# Exploring a minibinder's interface with CheD

A tryptophan sits on a β-strand of CheD, a probable chemoreceptor glutamine deamidase from Pseudomonadota, offering a binder the broad face of its indole ring. Here we compare variants of a 67-residue minibinder modelled against that ring and the wider surface around it.

Target: MKTPPGTVEIFLAPGEHYFGDRHTRIRTLLGSCVAISLWHPQRHLGGMCHYLLPARMRGETEELDGKYADEALHLLIGELTRAGTRLQDYECKLFGGGNMFPDRQRKTARCAADHVGRKNAQAGRDLMRRHGLRPAREDLEGAGHRNVIFDLWTGNVWVKHVVLPAAPAQCANCEGNTLCLNG

Starting binder: QDVENMTLEQLEELAMQNPGDVDIYTRAQQALIARYMAENGLGIDSEDDFIPAASPEEAEEIRRERQ

Computed backbone of the complex, before any changes:
């Protein structure tokens, strides 16, 4: 994955967003967090956000915070609007929402249904529906973490999904619950 | 919390004990990811394990263009 000369490389930390052009590469690391990518196929404009939670109760005058999915997308929409483009012109993709601790959740009888990553992935899908977007790709959930690279000159998003080793299959703490995986 | 000096087990425990504290949970996860990559030789600059987030046909074209 070679970068053209003059490429600006941005590392996106949790809660941040960035909107760039054909000279931009955006990188991020995702555990339970989710990244939304937007790319304009004709203008080679686009951006990414990295959110941590689905939503919060926010006062009307409170500043937007990219830690929350709806607010993070709103910040990106503000950027593309200022660039004179429309959200519907963008190709959208979703990444992340991984489960970094699958063995711990089973031990506590908190199977994957309630983990933060799954909730973040679901929030991303709901936001796409609410805005009338169909993601071109989703790479969501599952065990482990993701390293993501977004090249705005091509619109390509590259993903390395590292699946963390599973602990031995033992459900000692699920005796009163049938949610554990037996066999 | 000084996540830089923690073992993988300590980072995992920190995150699992604090799922309601988003900042601690996220910091622990980011440190865990970084430590895992460093210990397994999965540096951020390695190209071999990255795959394009595209349809199978598009992914094949993109891979050919990399060569």
């Amino acid at each position: 994955m070679k970068t053209p000369p003059g490429t600006v490389e941005i590392f996106l930390a949790p809660g941040e967003h960035y909107f760039g052009d054909r000279h931009t590469r955006i990188r991020t690391l995702l555990g339970s967090c989710v990244a939304i990518s937007l790319w304009h196929p004709q203008r080679h404009l686009g951006g990414m956000c990295h959110y941590l939670l689905p939503a919060r109760m926010r006062g009307e005058t409170e500043e937007l915070d990219g830690k929350y999915a709806d607010e993070a997308l709103h910040l990106l929409i503000g950027e593309l609007t200022r660039a004179g483009t429309r959200l519907q012109d963008y190709e959208c993709k979703l990444f992340g929402g991984g489960n970094m601790f699958p063995d711990r959740q089973r031990k506590t009888a908190r199977c994957a249904a309630d983990h933060v990553g799954r909730k973040n992935a679901q929030a991303g899908r709901d936001l796409m529906r609410r805005h009338g977007l169909r993601p071109a790709r989703e790479d969501l959930e599952g065990a482990g973490h993701r390293n993501v690279i977004f090249d705005l000159w091509t619109g390509n998003v590259w993903v390395k999904h590292v699946v963390l080793p599973a602990a031995p299959a033992q459900c000692a703490n699920c005796e009163g619950n049938t949610l554990c995986l037996n066999g | 919390q000084d996540v830089e000096n923690m073992t993988l087990e300590q980072l995992e425990e920190l995150a699992m004990q604090n799922p309601g504290d988003v900042d601690i949970y996220t910091r622990a996860q980011q440190a865990l990811i970084a430590r895992y990559m460093a210990e397994n030789g999965l540096g951020i600059d390695s190209e071999d394990d990255f795959i394009p987030a595209a349809s199978p046909e598009e992914a094949e074209e993109i891979r050919r263009e990399r060569q």

The binder's first helix meets target Phe101 and Arg104, and its second passes target Ser32. A long loop then follows the strand carrying the target's tryptophan, Trp158, which the third helix also touches.

Each mutant is built on the current lead, initially the starting binder, and compared with it. All structures and outcomes are computed, with verdicts drawn from a score of the modelled interface rather than an experiment.

## 1. What does Y36E do?

Prediction: Binding is expected to stay about the same. In the binder's second helix, Tyr36 rests against target His145, Val162, Leu164 and Pro165, whereas glutamate only grazes His145 and Leu164. The ring's contacts appear dispensable here.

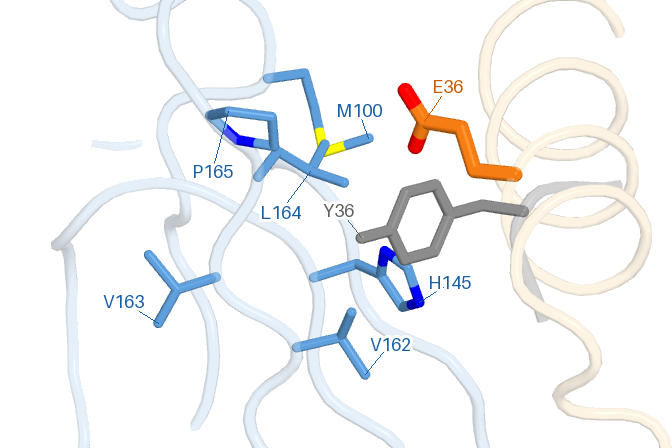
Y36E is shown with the old side chain gray, the new one orange, and target residues including His145, Val162 and Leu164 blue. Each close-up shows one of several predicted models, with close polar atoms joined by dashes; the text counts only contacts that most of the models share.

## 2. How do E13I and S46A fare?

Prediction: The pair is level by the score. The binder's first helix loses the Glu13 salt bridge to target Arg104, and loop position 46 loses a faint contact with target Lys160. Neither seems essential.

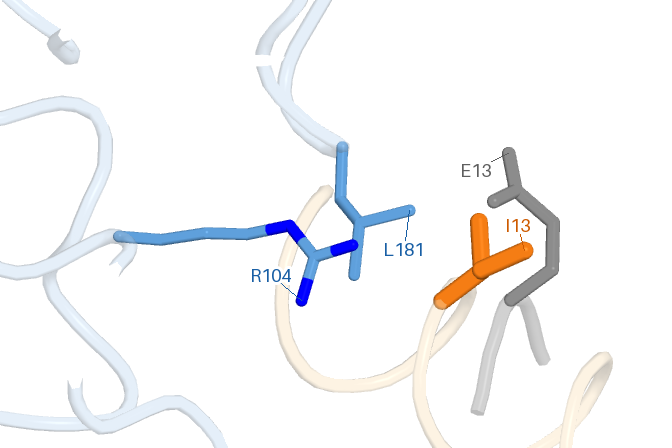
E13I is shown with target Arg104 and Leu181.

## 3. What follows from V22E and D23E?

Prediction: The mutant is computed to be neutral. In the binder's second helix, position 22 trades target Leu52 and Leu53 for Val116 and a salt bridge to Lys119, perhaps an even exchange. Binder Glu23 preserves aspartate's salt bridge to target Lys67.

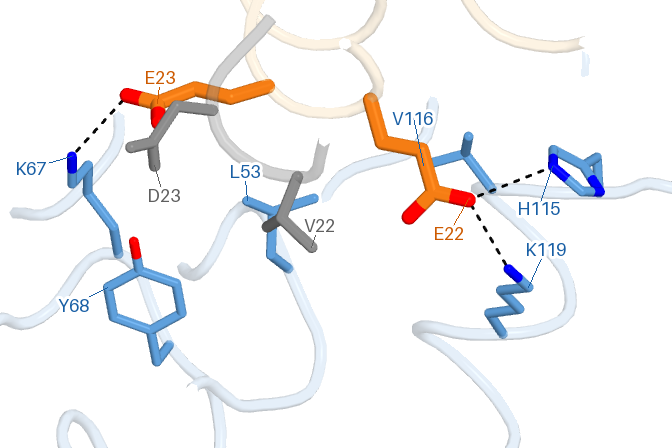
V22E and D23E appear near target Lys67, Val116 and Lys119, with the old binder laid onto the new pose.

## 4. Do P56Q and R66Y change anything?

Prediction: No appreciable change in binding is expected. In the binder's third helix, Gln56 only brushes target Arg137. Tyr66 keeps arginine's contact with target Trp158, adding target Met1 and a hydrogen bond to the Lys2 backbone. Extra contacts do not guarantee a better result.

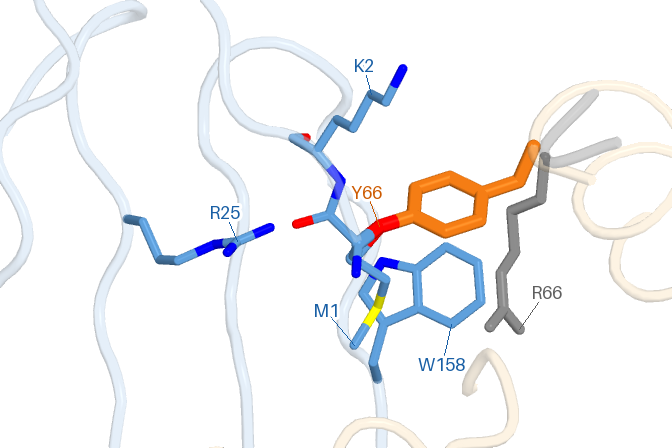
R66Y is shown with target Met1, Lys2, Arg25 and Trp158.

## 5. What about T26W and I51V?

Prediction: This mutant ties with the current lead. Binder Trp26 meets target Pro14 and Leu52, just as the much smaller threonine does. Loop position 51 keeps its hydrogen bond to target Val159, a backbone interaction available to either residue.

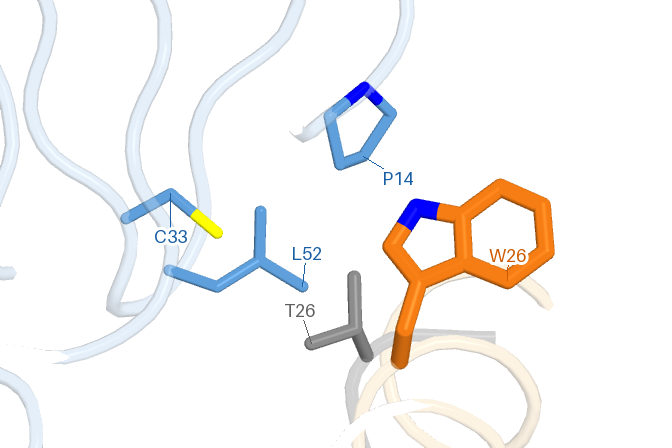
T26W is shown with target Pro14, Cys33 and Leu52.

## 6. How does E47D compare?

Prediction: The substitution is computed to make little difference. Binder Glu47 hydrogen-bonds from the loop to the backbone of target Met1, which the shorter aspartate hardly reaches. That bond seems to contribute little.

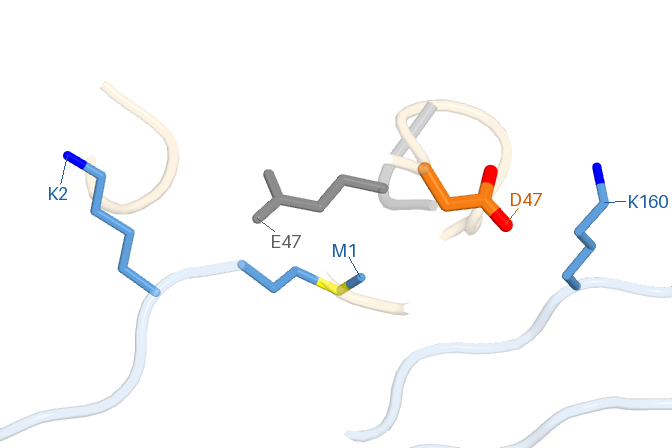
E47D is shown with target Met1, Lys2 and Lys160.

## 7. What happens with I44E and I51P?

Prediction: The pair is predicted to diminish binding. The mutant cannot be placed reliably, so only the old loop contacts offer clues: binder Ile44 lies against target Arg27, and binder Ile51 pairs backbones with target Val159. Proline lacks an amide hydrogen and could disrupt that pairing, though I44E may also contribute.

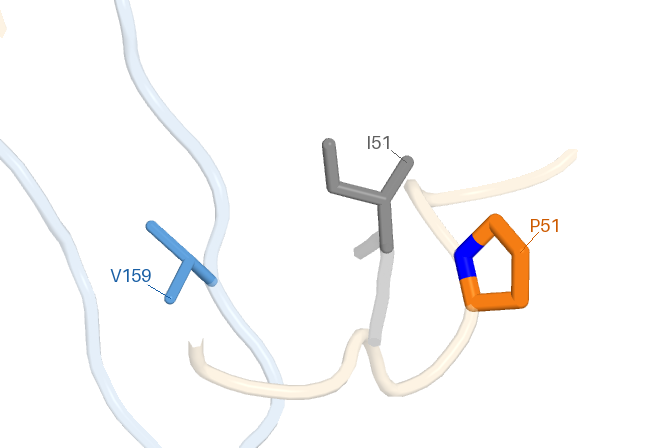
I51P appears beside target Val159, with the mutant laid onto the earlier design's pose.

## 8. Where do Q29E and E47W rank?

Prediction: The mutant is superior by the score and becomes the current lead. Binder Glu29 keeps glutamine's hydrogen bonds to the side chain and backbone of target Ser32, while exchanging contact with Phe101 for Gly31.

In the loop, Trp47 gives up the hydrogen bond to target Met1 and spreads across Met1, Arg25, Ile149 and Trp158. Covering this partly hydrophobic patch plausibly helps, but the two substitutions cannot be separated.

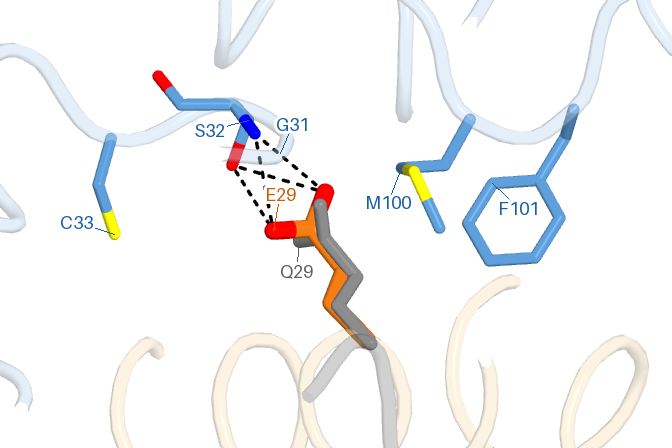
Q29E is shown with target Gly31, Ser32, Cys33, Met100 and Phe101.

## 9. What is the effect of F50V and I62L?

Prediction: The combination is computed to be unfavorable. In the binder's loop, valine retains target Trp158, Val159 and Lys160 but loses phenylalanine's reach to Asn147 and Ile149. Binder Leu62 keeps isoleucine's partners, target Asn156 and Trp158, making the missing ring the likelier cause.

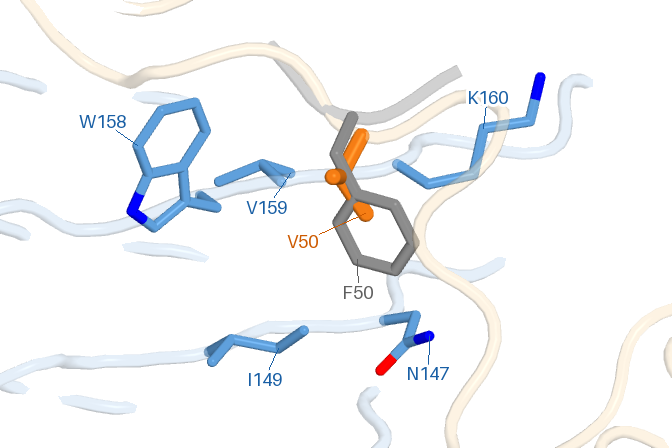
F50V is shown with target Asn147, Ile149 and Trp158 through Lys160.

## 10. Does M16I matter?

Prediction: Modelled binding is essentially unchanged. From the binder's first helix, isoleucine leans on target Phe101 and Arg104 as methionine does, suggesting that either hydrophobic shape serves.

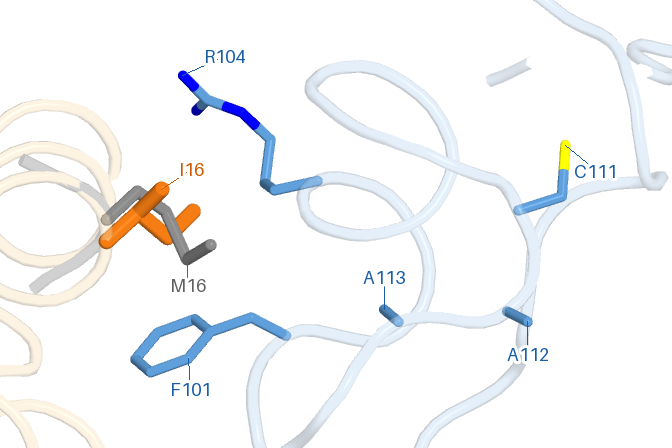
M16I is shown with target residues including Phe101 and Arg104.

## 11. How do Y36Q and A53D perform?

Prediction: The mutant is far inferior by the score. Binder Gln36 makes only glancing contacts where tyrosine rests on target Leu164. In the loop, Asp53 gains a salt bridge to target Lys93 but loses alanine's contact with Phe95, and binder Ile62 and Arg66 leave target Trp158.

Since position 36 tolerates glutamate, A53D is the stronger suspect. A larger, charged group may fit poorly where a methyl meets target Phe95 and Val157.

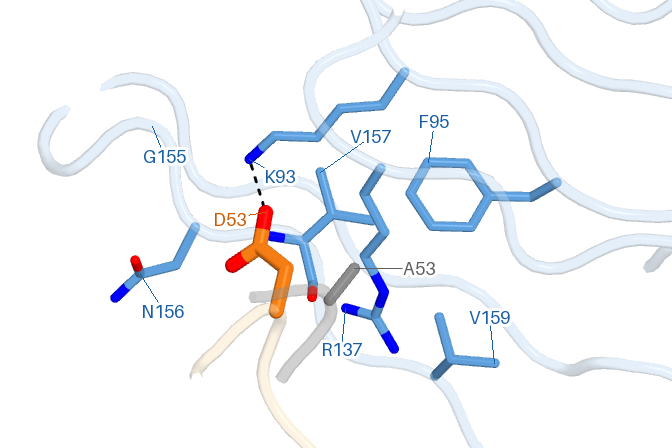
A53D is shown with target residues including Lys93, Phe95, Arg137 and Val157.

## 12. What do E13Q and F50I do together?

Prediction: They are predicted to diminish binding. Binder Gln13 drops the salt bridge to target Arg104, a loss tolerated in mutant 2. Binder Ile50 picks up target Met1 but, like valine, misses Asn147 and Ile149. This again suggests that phenylalanine's reach matters.

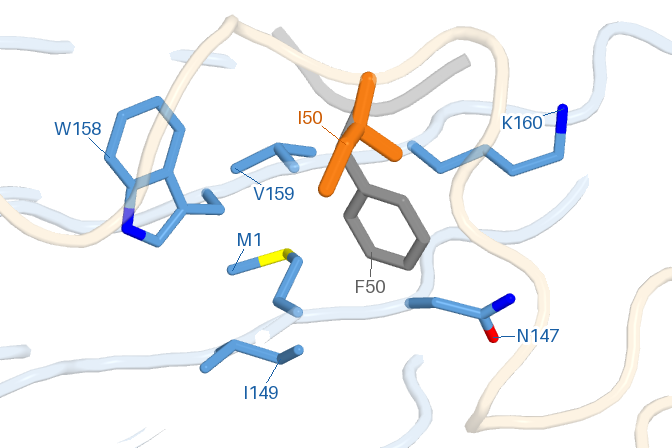
F50I is shown with target residues including Met1, Asn147, Ile149 and Trp158.

## 13. What comes of L32Y?

Prediction: This substitution is predicted to boost binding, and it joins the current lead. In the binder's second helix, Leu32 touches target Phe101, while tyrosine engages Met100 as well. The gain belongs to this one change, probably because an aromatic ring sits well against both methionine and phenylalanine.

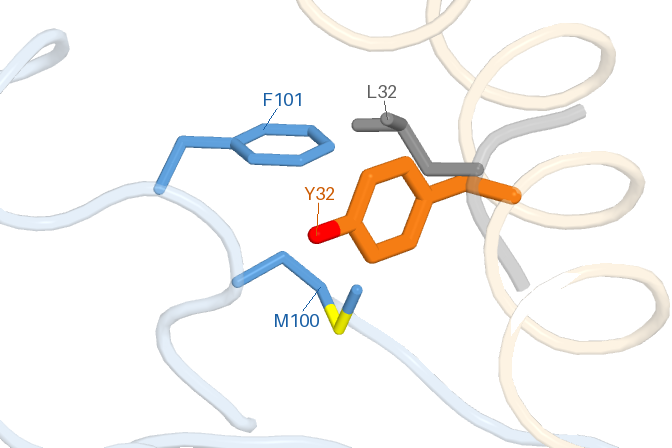
L32Y is shown with target Met100 and Phe101.

## 14. How do E13W and E29Y compare with the current lead?

Prediction: The pair is computed to be strongly unfavorable. Binder position 13 exchanges its salt bridge to target Arg104 for contact with Leu179. Binder Tyr29 loses glutamate's hydrogen bonds to target Ser32 and bonds to the Gly31 backbone instead. The binder shifts, with its Ala15, Val22 and Thr26 each losing a contact, so the ring at 29 may be too bulky.

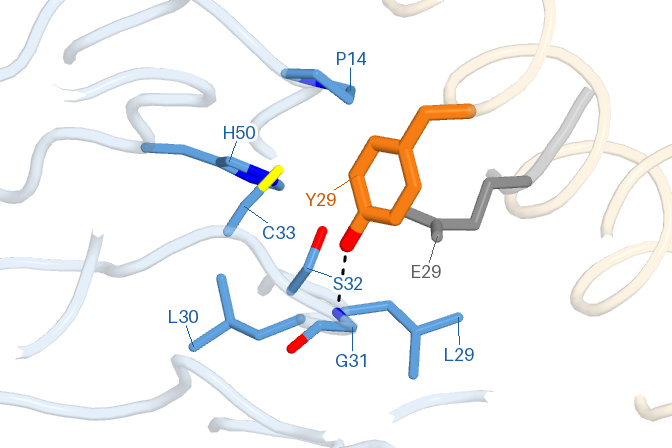
E29Y is shown with target residues including Pro14, Gly31, Ser32 and Cys33.

## 15. What about W47Y with R66A?

Prediction: The mutant is computed to be favorable and takes over as the current lead. Binder Tyr47 gives up target Ile149 but keeps Met1 and Trp158, adding hydrogen bonds to Arg25 and Asp151. Binder Ala66 still touches target Trp158. A ring tipped with a hydroxyl seems suited to this mixed polar and hydrophobic patch, although R66A may share the credit.

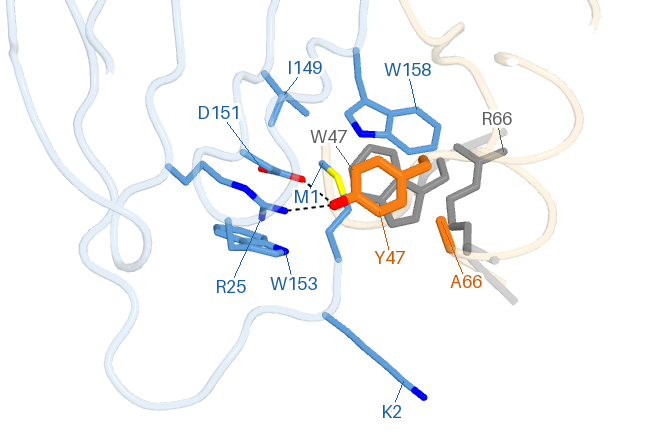
W47Y and R66A are shown with target residues including Met1, Arg25, Asp151 and Trp158.

## 16. What happens when E29Y accompanies R63S?

Prediction: Binding is predicted to diminish sharply. Binder Tyr29 again swaps the bonds to target Ser32 for one to Gly31, and the pose shifts, separating binder Asp23 from target Lys67. In the third helix, Ser63 only skims target Trp158, where arginine makes fuller contact. Two large setbacks sharing E29Y point toward that substitution.

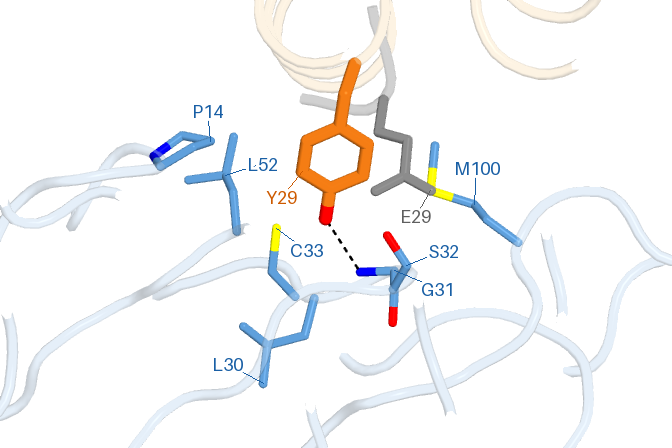
E29Y appears near target Gly31, Ser32 and Cys33, with the old binder laid onto the new pose.

## 17. Where do T26D and Y47W land?

Prediction: This mutant is inferior by the score. Binder Trp47 regains target Ile149 but forfeits the hydrogen bonds to Arg25 and Asp151. Binder Asp26 keeps threonine's nonpolar neighbors, target Pro14 and Leu52, placing a charge beside them, and binder Gln30 loses its bond to the target Leu29 backbone. Either substitution could be responsible.

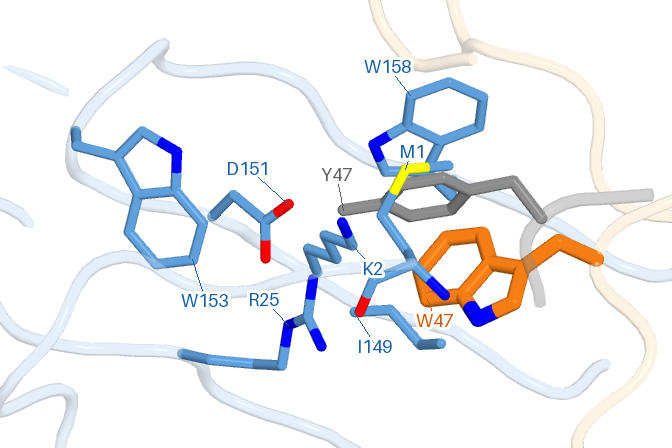
Y47W is shown with target residues including Arg25, Ile149, Asp151 and Trp158.

## 18. What does M16Q do?

Prediction: The result is a draw by the score. Binder Gln16 loses methionine's contacts with target Arg104 and Gln105 but stays against Phe101 and hydrogen-bonds to its backbone, which may compensate. The salt bridge from binder Glu13 to target Arg104 also disappears without evident cost.

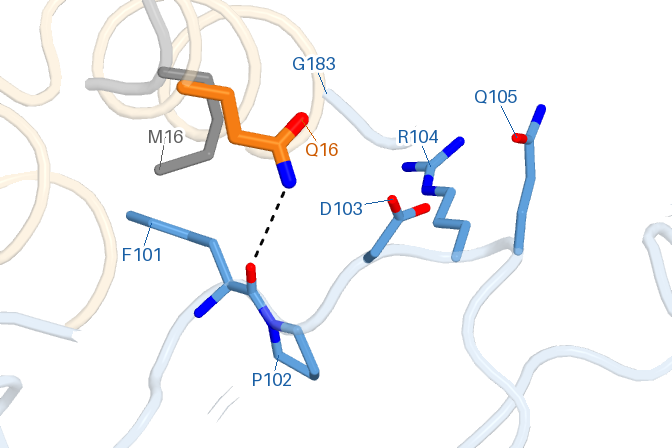
M16Q is shown with target residues including Phe101, Arg104 and Gln105.

## The overall best design

Mutant 15 ranks highest and is far superior to the starting binder by the score, with a confidently predicted interface. It carries Q29E, L32Y, E47Y and R66A.

Final binder: QDVENMTLEQLEELAMQNPGDVDIYTRAEQAYIARYMAENGLGIDSYDDFIPAASPEEAEEIRREAQ

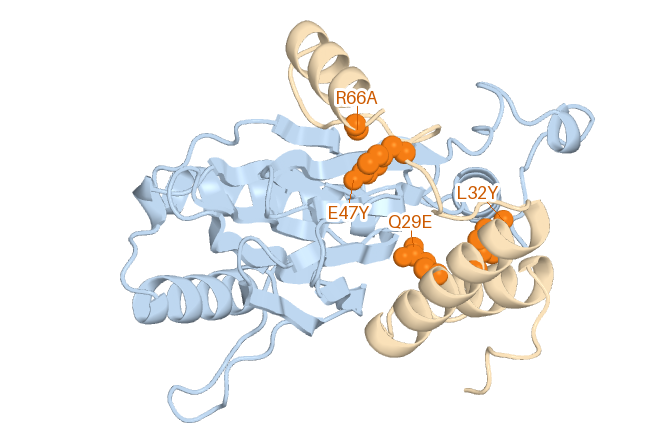
The whole final complex shows the target in pale blue and the binder in pale orange, with side chains that differ from the start as orange spheres.

## What CheD wants from a binder

Along the binder's second helix, the predictions favor tyrosine at 32, against target Met100 and Phe101. This is the only gain traced to a single substitution. At 29, they favor a slender polar side chain, such as glutamate, that hydrogen-bonds to target Ser32.

In the binder's loop, they favor tyrosine at 47 to meet target Trp158, Arg25 and Asp151, and phenylalanine at 50 to reach target Asn147 and Ile149. Position 51 appears to need a backbone able to pair with target Val159, and 53 a small side chain beside target Phe95. Binder positions 13, 16 and 36 look more forgiving.

The predictions argue against tyrosine at 29, valine or isoleucine at 50, proline at 51, aspartate at 53, and possibly acidic residues at 26 and 44. Each of these cautions is inferred from paired substitutions.